We begin with a helical minibinder of 73 residues, set against CcmA, the ATP-binding protein of a heme ABC exporter from Parvibaculaceae. Every structure and outcome here was computed, not measured at the bench.

The target: MTALLHVTDLACRRGTRALFAGVSFRLSGGEALVVTGPNGTGKSSLLRILAGLLEEEAGEISQDAEMLYLGHLDALKPQLTVRENLRFWVGMFGGEGDLDAALARFGLGHIPELAAGVLSAGQRRRLTLARFSCFLGADSARPVWLMDEPDSALDDAGRALLDDLLAEHLQRGGIVVAATHRGLGIPAQALRLGVAEPVS

The starting design: HLTEEEAMEIAQELIPIYAKETKEVADAKGIEVSEKFLKRVLQKAAESEGTGLNAIEEVHNQFAQLISVIFSQ

Co-folded model of the target and the binder:
């Protein structure tokens, strides 16, 4: 089944303030969208709308595949170990693969029994990336990835792992929608929020 | 032994429960959500496969996604 995400004339308002309007894009398997713009222009709100948590003001969303979400926090249970957290979320969403290999890939293979509550921000983000590695491509349980600042808290090595992960997902026919200030190391369509464009 | 109708009936019973629980979790984190909207999201998930056979699983999967998004805020 080919994943498709099609958004038409999407609008979002928060209270009395319009965040964006007229947002349209179309992504097929193997495609990515990078959403940029200043803070407060609705990048996170767009992702929350796509994830089903926030209702759009107007527009249409057509999607026929399951989504996996990465936000500003890593949604870890601090009392559970690194391995237990990974097992919980992977099991919850029907992910695949060798969990210990996923931990090793993201530099956590030496601490699977450490409580997640003592992890650094970078280690927490790497654990979340390990989770995503269990959902690669169009045939995974979660082919559409919604990612809010996925590169935050990562050093250069961590960003390289992120770029490799995203490229692999797209190569296998997955879809990525990422809100980011810096762009990503993958080919992507661009959507800029909060920027007035010249009328032509 | 569950028929398509029985699976959908169970899913319909779960929808208001999951919508209420989602709203309670969101409220505890200071995230404003509409319970009515959440019911529509869960109902759409129940109907996503065109049959009732997977409705329970689809509602549960959508509920898990919503909870994950809230905890990731």
């Amino acid at each position: 089944m080919t994943a498709l995400l099609h958004v038409t004339d999407l609008a979002c308002r928060r209270g009395t303030r319009a965040l964006f309007a007229g947002v349209s894009f179309r992504l097929s398997g193997g495609e990515a969208l990078v959403v940029t713009g200043p803070n407060g222009t609705g990048k996170s709100s767009l992702l929350r709308i796509l994830a089903g948590l926030l209702e759009e003001e107007a527009g249409e969303i057509s999607q026929d595949a399951e989504m996996l979400y990465l936000g500003h926090l890593d949604a870890l249970k601090p009392q559970l170990t690194v391995r237990e957290n990974l097992r919980f979320w992977v099991g919850m969403f029907g992910g695949e693969g060798d969990l210990d290999a996923a931990l090793a890939r993201f530099g956590l293979g030496h601490i699977p029994e450490l409580a997640a509550g003592v992890l650094s921000a970078g280690q927490r983000r790497r654990l979340t990336l390990a989770r995503f590695s269990c959902f690669l491509g169009a045939d995974s349980a979660r082919p559409v990835w919604l990612m809010d600042e996925p590169d935050s808290a990562l050093d250069d090595a961590g960003r390289a792992l992120l770029d490799d992960l995203l490229a692999e997902h797209l190569q296998r026919g997955g879809i990525v929608v990422a809100a980011t200030h810096r762009g990503l190391g993958i080919p992507a369509q661009a959507l800029r929020l909060g920027v007035a464009e010249p009328v032509s | 032994h569950l028929t398509e109708e029985e699976a959908m009936e169970i899913a319909q019973e779960l929808i208001p429960i999951y919508a209420k629980e989602t709203k309670e979790v969101a409220d505890a984190k200071g995230i404003e959500v509409s319970e009515k909207f959440l019911k529509r999201v869960l109902q759409k998930a129940a109907e996503s496969e065109g049959t009732g056979l997977n409705a329970i699983e689809e509602v549960h999967n959508q509920f898990a996604q919503l909870i994950s998004v809230i905890f990731s805020q």

The binder's third helix made most of the contacts. Its L66, V69 and I70 gathered around target L53, joined by V33 from a loop, while its A64 and S68 faced target W89, M92 and F93. Near the chain's end, binder S72 paired its backbone with that of target H72 and L73. From the second helix, binder R40 formed a salt bridge with target E55.

Each mutant was built from, and compared with, the best design up to that point, which we will call the parent sequence.

## Mutant 1: F37H

Binder F37, on the second helix, rested against target G52, L54 and E55. Computationally, the binder carrying F37H bound more favorably than the parent sequence, and the mutation was kept. Histidine still lay against L54 and E55 but added a hydrogen bond to the G52 backbone. A ring with polar nitrogens probably suited this loop's exposed backbone better than a hydrocarbon ring.

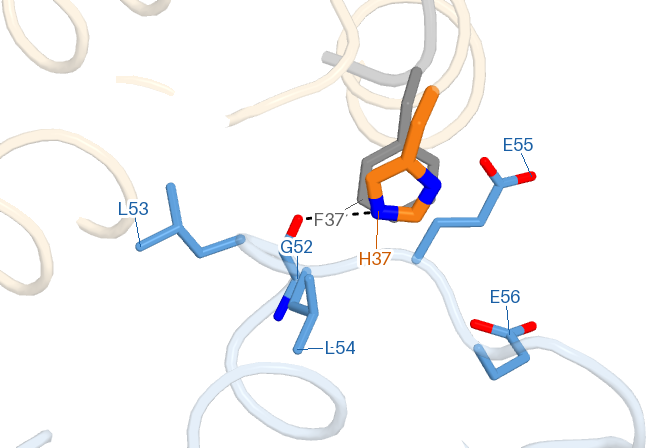
F37H beside target G52 through E56, with the old side chain in gray, the new one in orange and target residues in blue. Here and below, any dashes link polar atoms that lie close in one sampled model; the description keeps to bonds found in a majority of the models.

## Mutant 2: L66A and F71V

Binder L66 covered target G52 and L53, while F71 now only grazed target L73 and A75. The predicted outcome of L66A with F71V was a loss, so the parent sequence stayed. V71 reached target W89, but A66 made no lasting contact, and binder Q65, V69 and Q73 gave up some packing. Uncovering L53 was a plausible cause, though neither mutation was tried alone.

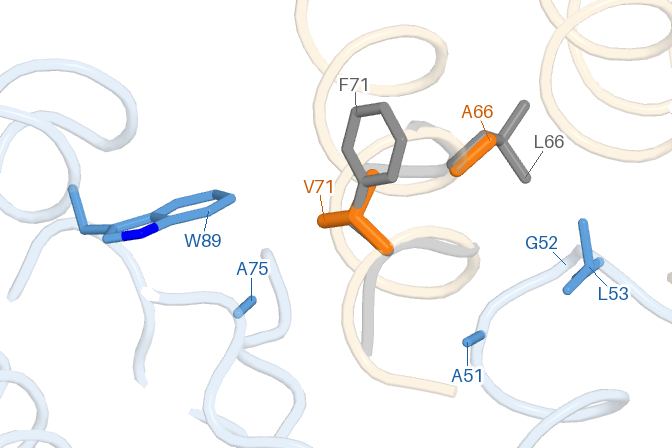
L66A and F71V with target A51, G52, L53, A75 and W89.

## Mutant 3: I70W

Let's talk about I70W, which replaced a binder isoleucine lying against target L53. It hurt predicted binding severely and was dropped. The mutant could not be placed reliably on the target, so we can only suspect that tryptophan was too bulky for the space.

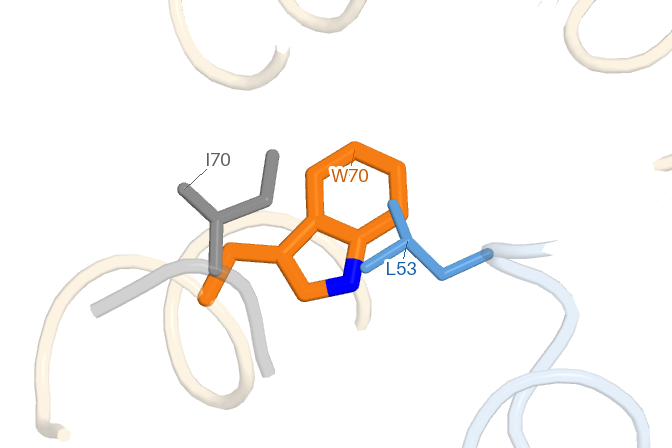
I70W near target L53, with the mutant laid onto the parent sequence's pose.

## Mutant 4: A45R and E58R

Binder A45 had no regular partner, and binder E58 held its negative charge near that of target E66. With A45R and E58R, computed binding improved, and this mutant became the parent sequence. R45 formed a salt bridge with E66, which R58 only brushed, and binder K44 gained a hydrogen bond to the backbone of target I61. Added attraction, relieved repulsion or both could have been responsible.

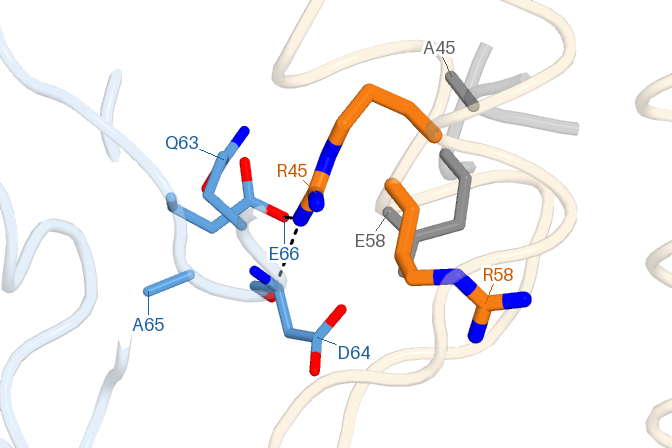
A45R and E58R with target Q63 through E66.

## Mutant 5: V69F

Binder V69 nestled against target L53 and Y69. For V69F, the predicted result was a large loss, and valine stayed. The ring touched target L47, R48 and A51 as well as the old partners, but binder S68 left target W89, and the binder's own L53 left target E66. An oversized side chain may have gathered contacts locally while prying the surfaces apart elsewhere.

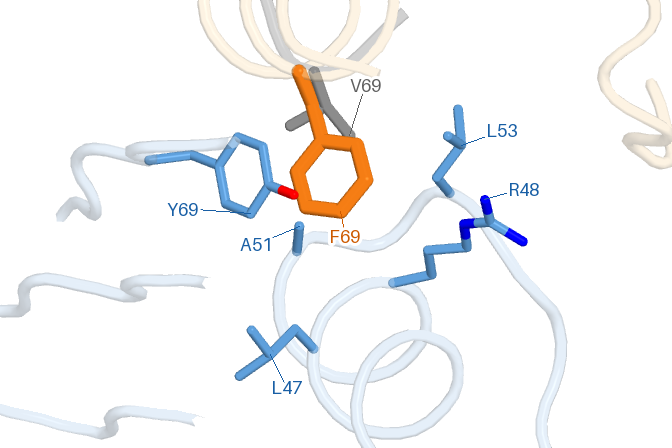
V69F among target L47, R48, A51, L53 and Y69.

## Mutant 6: R45K

Consider R45K, at the binder's salt bridge to target E66. It left predicted binding about the same, and arginine was retained. Lysine made the same bridge, although some surrounding contacts shifted, suggesting that either positive side chain could serve here.

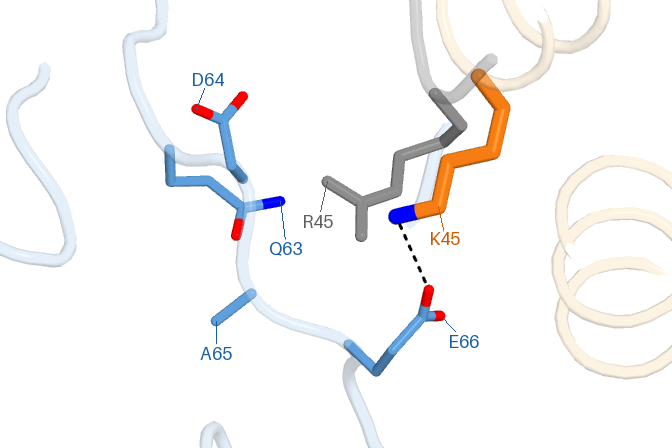
R45K with target Q63 through E66.

## Mutant 7: L38Y

Binder L38, on the second helix, made only glancing contact with target G52. The binder carrying L38Y was predicted to bind less well than the parent sequence and was set aside. Tyrosine settled on target L53, as did binder I31 and Q73, but binder V33 and L66 lost their hold on it. The ring seemingly displaced a better arrangement around that leucine.

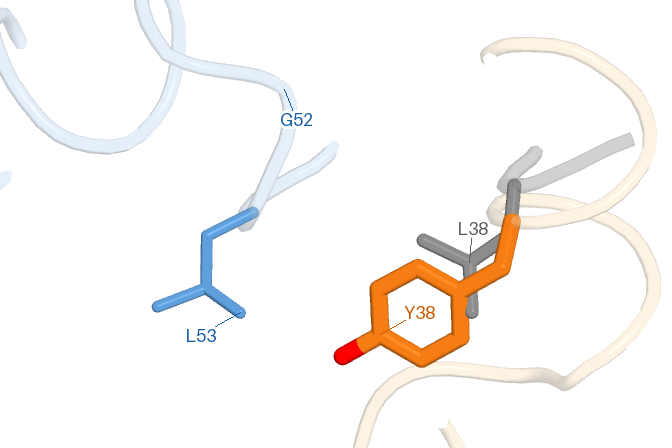
L38Y beside target G52 and L53.

## Mutant 8: A64F and Q65L

Binder A64 touched target M92 and F93, while Q65 leaned on target M67 and hydrogen-bonded to the backbones of A51 and M67. The computed outcome for A64F with Q65L was a gain, and both were carried forward. F64 kept alanine's partners, and L65 fitted against target A51, M67 and L68. More hydrophobic contact on this greasy surface probably outweighed the lost hydrogen bonds, though this mutant alone could not divide the credit.

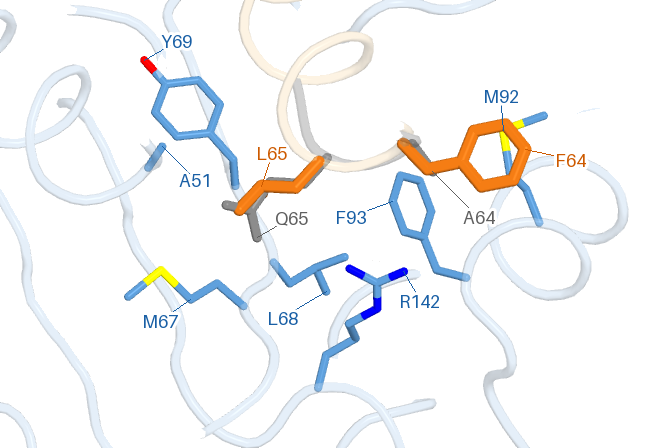
A64F and Q65L with target A51, M67, L68, Y69, M92, F93 and R142.

## Mutant 9: E49P and F64A

Now take E49P with F64A. Binder E49, in a loop, skimmed target D64, and F64 lay on target M92 and F93. The pair hardly changed predicted binding and was not adopted. Proline stayed at the fringe, and alanine still reached M92 and F93. Unless proline masked a loss, this pointed to Q65L as the main source of the preceding gain.

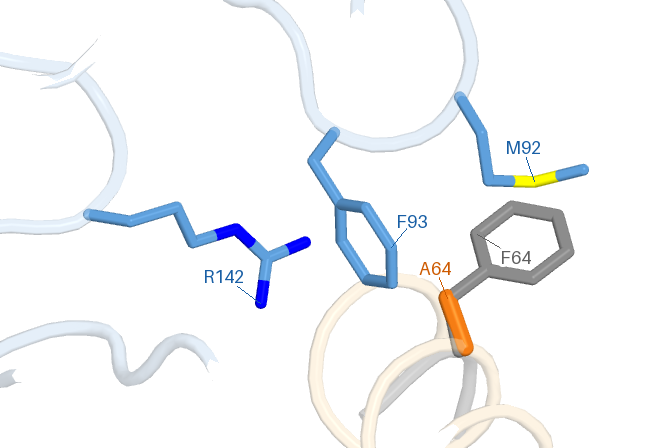
F64A with target M92, F93 and R142.

## Mutant 10: H37R

Binder H37 by now hydrogen-bonded to the backbones of target G52 and L54 while resting on L54 and E55. Computationally, H37R bound less favorably than the parent sequence, so histidine remained. Arginine kept only the packing against E55, without a salt bridge. A long, flexible cation apparently could not replace a compact ring that engaged the backbone.

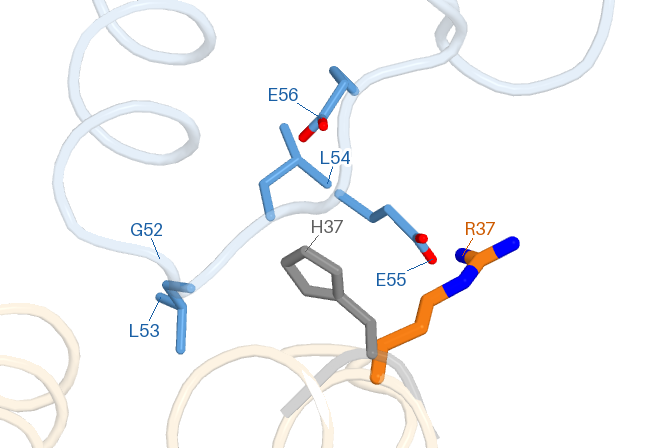
H37R beside target G52 through E56.

## Mutant 11: V41E and V69R

Binder V41 sat against target G52, and binder V69 against target L53 and Y69. The prediction for V41E with V69R was a heavy loss, and both valines stayed. No dependable bound arrangement emerged. Burying charges in snug sites costs them their surrounding water, a likely explanation, but either mutation could have done the damage.

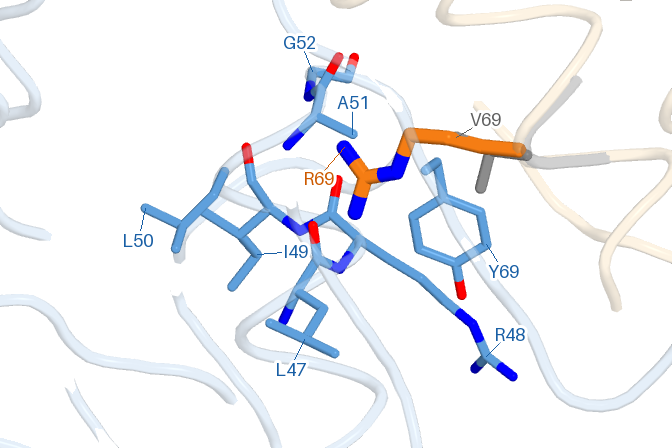
V69R, laid onto the parent sequence's pose, with target L47 through G52 and Y69.

## Mutant 12: S48N and E49K

Let's turn to S48N and E49K, at binder loop positions that scarcely reached target D64. Together they made little difference to predicted binding, and the parent sequence stood. N48 met D64 and hydrogen-bonded to the backbone of target Q63, while K49 had no consistent partner. An exposed hydrogen bond may have offered little over one made to water.

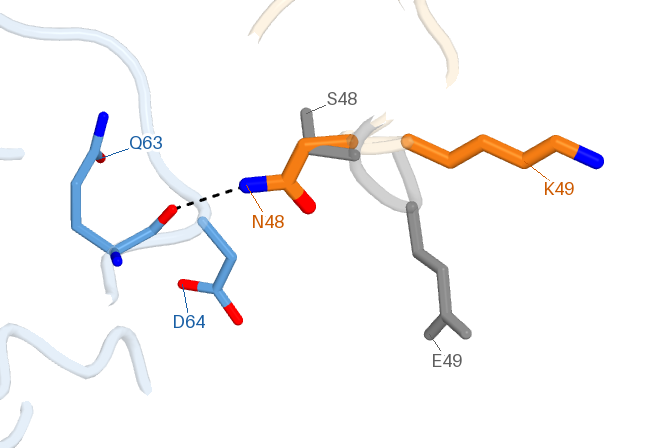
S48N and E49K with target Q63 and D64.

## Mutant 13: E49K

On its own, E49K reversed the charge of the binder residue hovering near target D64. This mutant was computed to bind comparably to the parent sequence and was not kept. Lysine, too, only grazed D64, probably too loosely for its charge to matter.

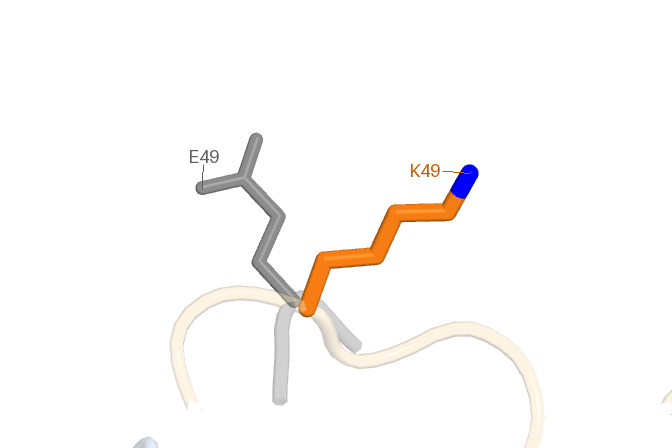
E49K, with no target residue near enough to be drawn.

## Mutant 14: S68Y

Binder S68 touched target F93. The predicted outcome for S68Y was a wash, and serine stayed. Tyrosine spread across target Y69, A75, W89, F93 and R131, hydrogen-bonding to R131 and the D74 backbone, while binder F64 lost touch with F93. The contacts did not readily explain why so much new surface brought no benefit.

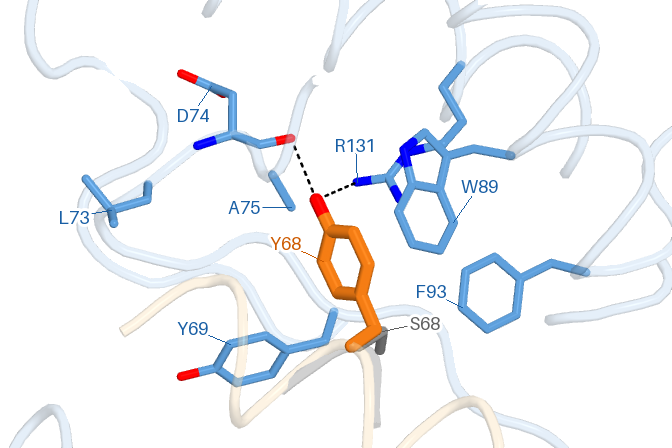
S68Y among target Y69, L73, D74, A75, W89, F93 and R131.

## Mutant 15: Q62T

Let's look at Q62T, which shortened a binder glutamine hydrogen-bonded to the backbone of target A51. Predicted binding was essentially unchanged, and the parent sequence was retained. Threonine made no stable contact, so that bond probably contributed little overall.

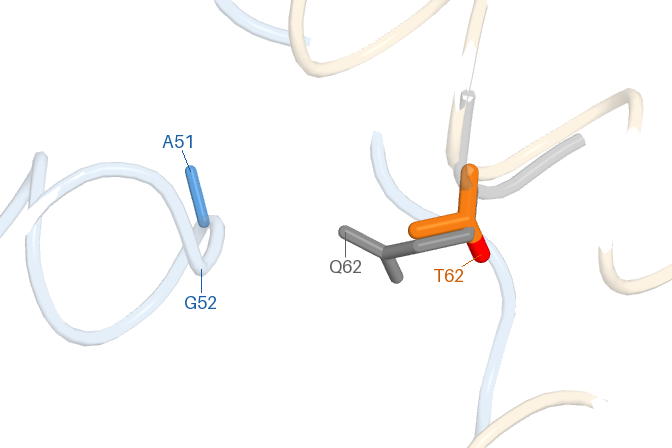
Q62T near target A51 and G52.

## Mutant 16: F71L and S72T

Binder F71 brushed target L73 and A75, while S72 touched target Y69 and paired with the H72 and L73 backbone. With F71L and S72T, modelled binding resembled that of the parent sequence, and neither was taken up. L71 remained peripheral, and T72 shifted its packing to target G71 and L73. The backbone hydrogen bonds survived, which may be why the swap was tolerated.

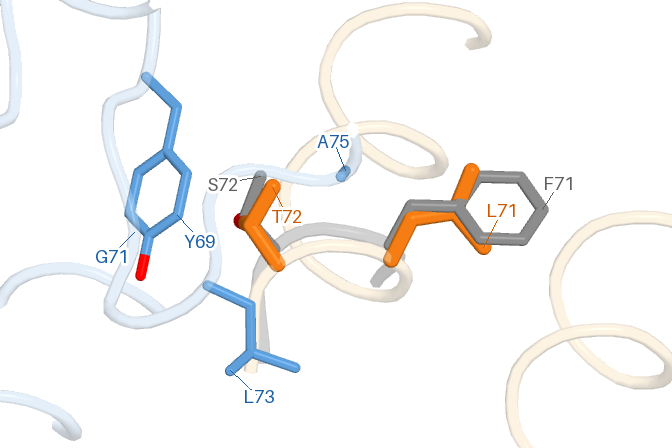
F71L and S72T with target Y69, G71, L73 and A75.

## Mutant 17: H37L and F71P

Binder H37 held the backbone of target G52 and L54, whereas F71 lay just within reach of target L73 and A75. The computed result for H37L with F71P was a steep loss, and both were discarded. The mutant's placement was too uncertain to read contacts from. Leucine cannot make histidine's side-chain hydrogen bonds, and proline could have distorted the helix just before binder S72, so either or both may have mattered.

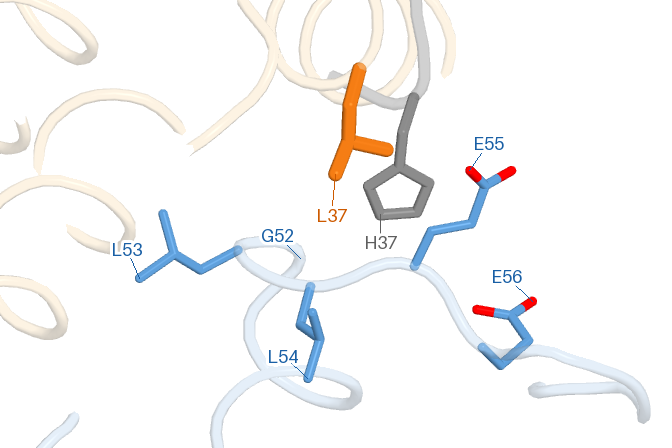
H37L beside target G52 through E56.

## Mutant 18: L66I

Consider L66I, at the binder leucine covering target G52 and L53. It had no clear effect on predicted binding, and leucine stayed. Isoleucine kept both partners, suggesting that hydrophobic bulk mattered more here than the exact branching.

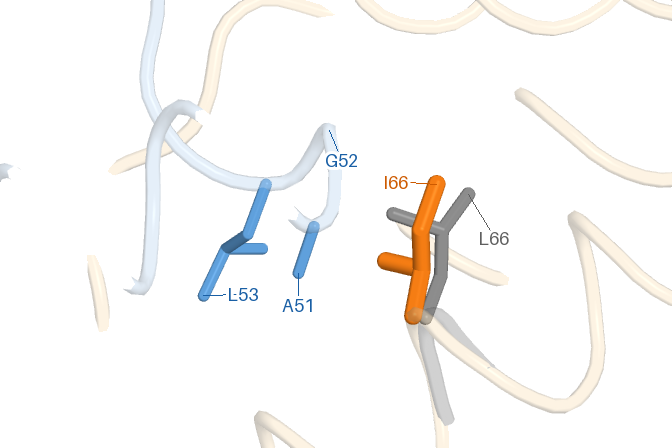
L66I with target A51, G52 and L53.

## What the predictions favored

The best design overall was mutant 8, carrying F37H, A45R, E58R, A64F and Q65L. It was predicted to bind far better than the starting design.

Its sequence: HLTEEEAMEIAQELIPIYAKETKEVADAKGIEVSEKHLKRVLQKRAESEGTGLNAIERVHNQFFLLISVIFSQ

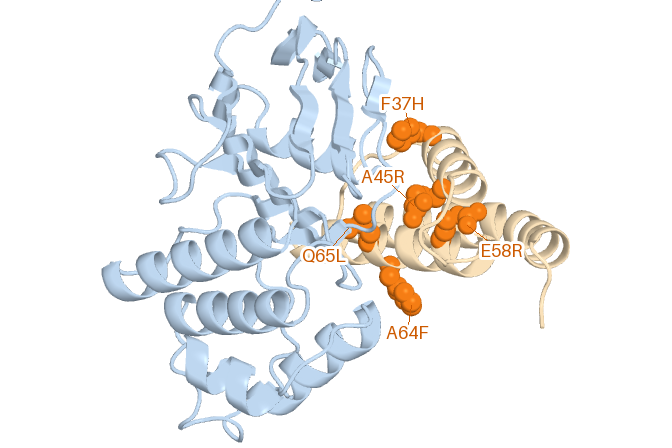
The whole final complex, with the target in pale blue, the binder in pale orange and side chains that differ from the start as orange spheres.

So what did this target want? The predictions favored a close-fitting aliphatic cluster around target L53, built from binder V33, L38, L66, V69 and I70, with isoleucine also accepted at 66. Beside it, they favored hydrophobic cover for target A51, M67 and L68, supplied by binder L65, while alanine or phenylalanine appeared to serve at binder position 64.

Around that core, they preferred histidine at binder position 37, bonding to the target loop's backbone, and positive rather than negative charge facing target E66, with arginine or lysine at binder position 45. The best design also retained the backbone pairing at binder S72, along with binder R40 on target E55, N61 on target R142, and Q73 on target R48 and Y69, although these last three were never varied. Binder positions 48, 49, 62 and 68 tolerated the substitutions tried.

The predictions argued against large aromatics at binder positions 38, 69 and 70, and against arginine at 37. Less certainly, because the mutations came in pairs, they disfavored charges at 41 and 69, alanine at 66, leucine at 37 and proline at 71. Above all, they favored preserving the fit around target L53 over simply touching more of the target.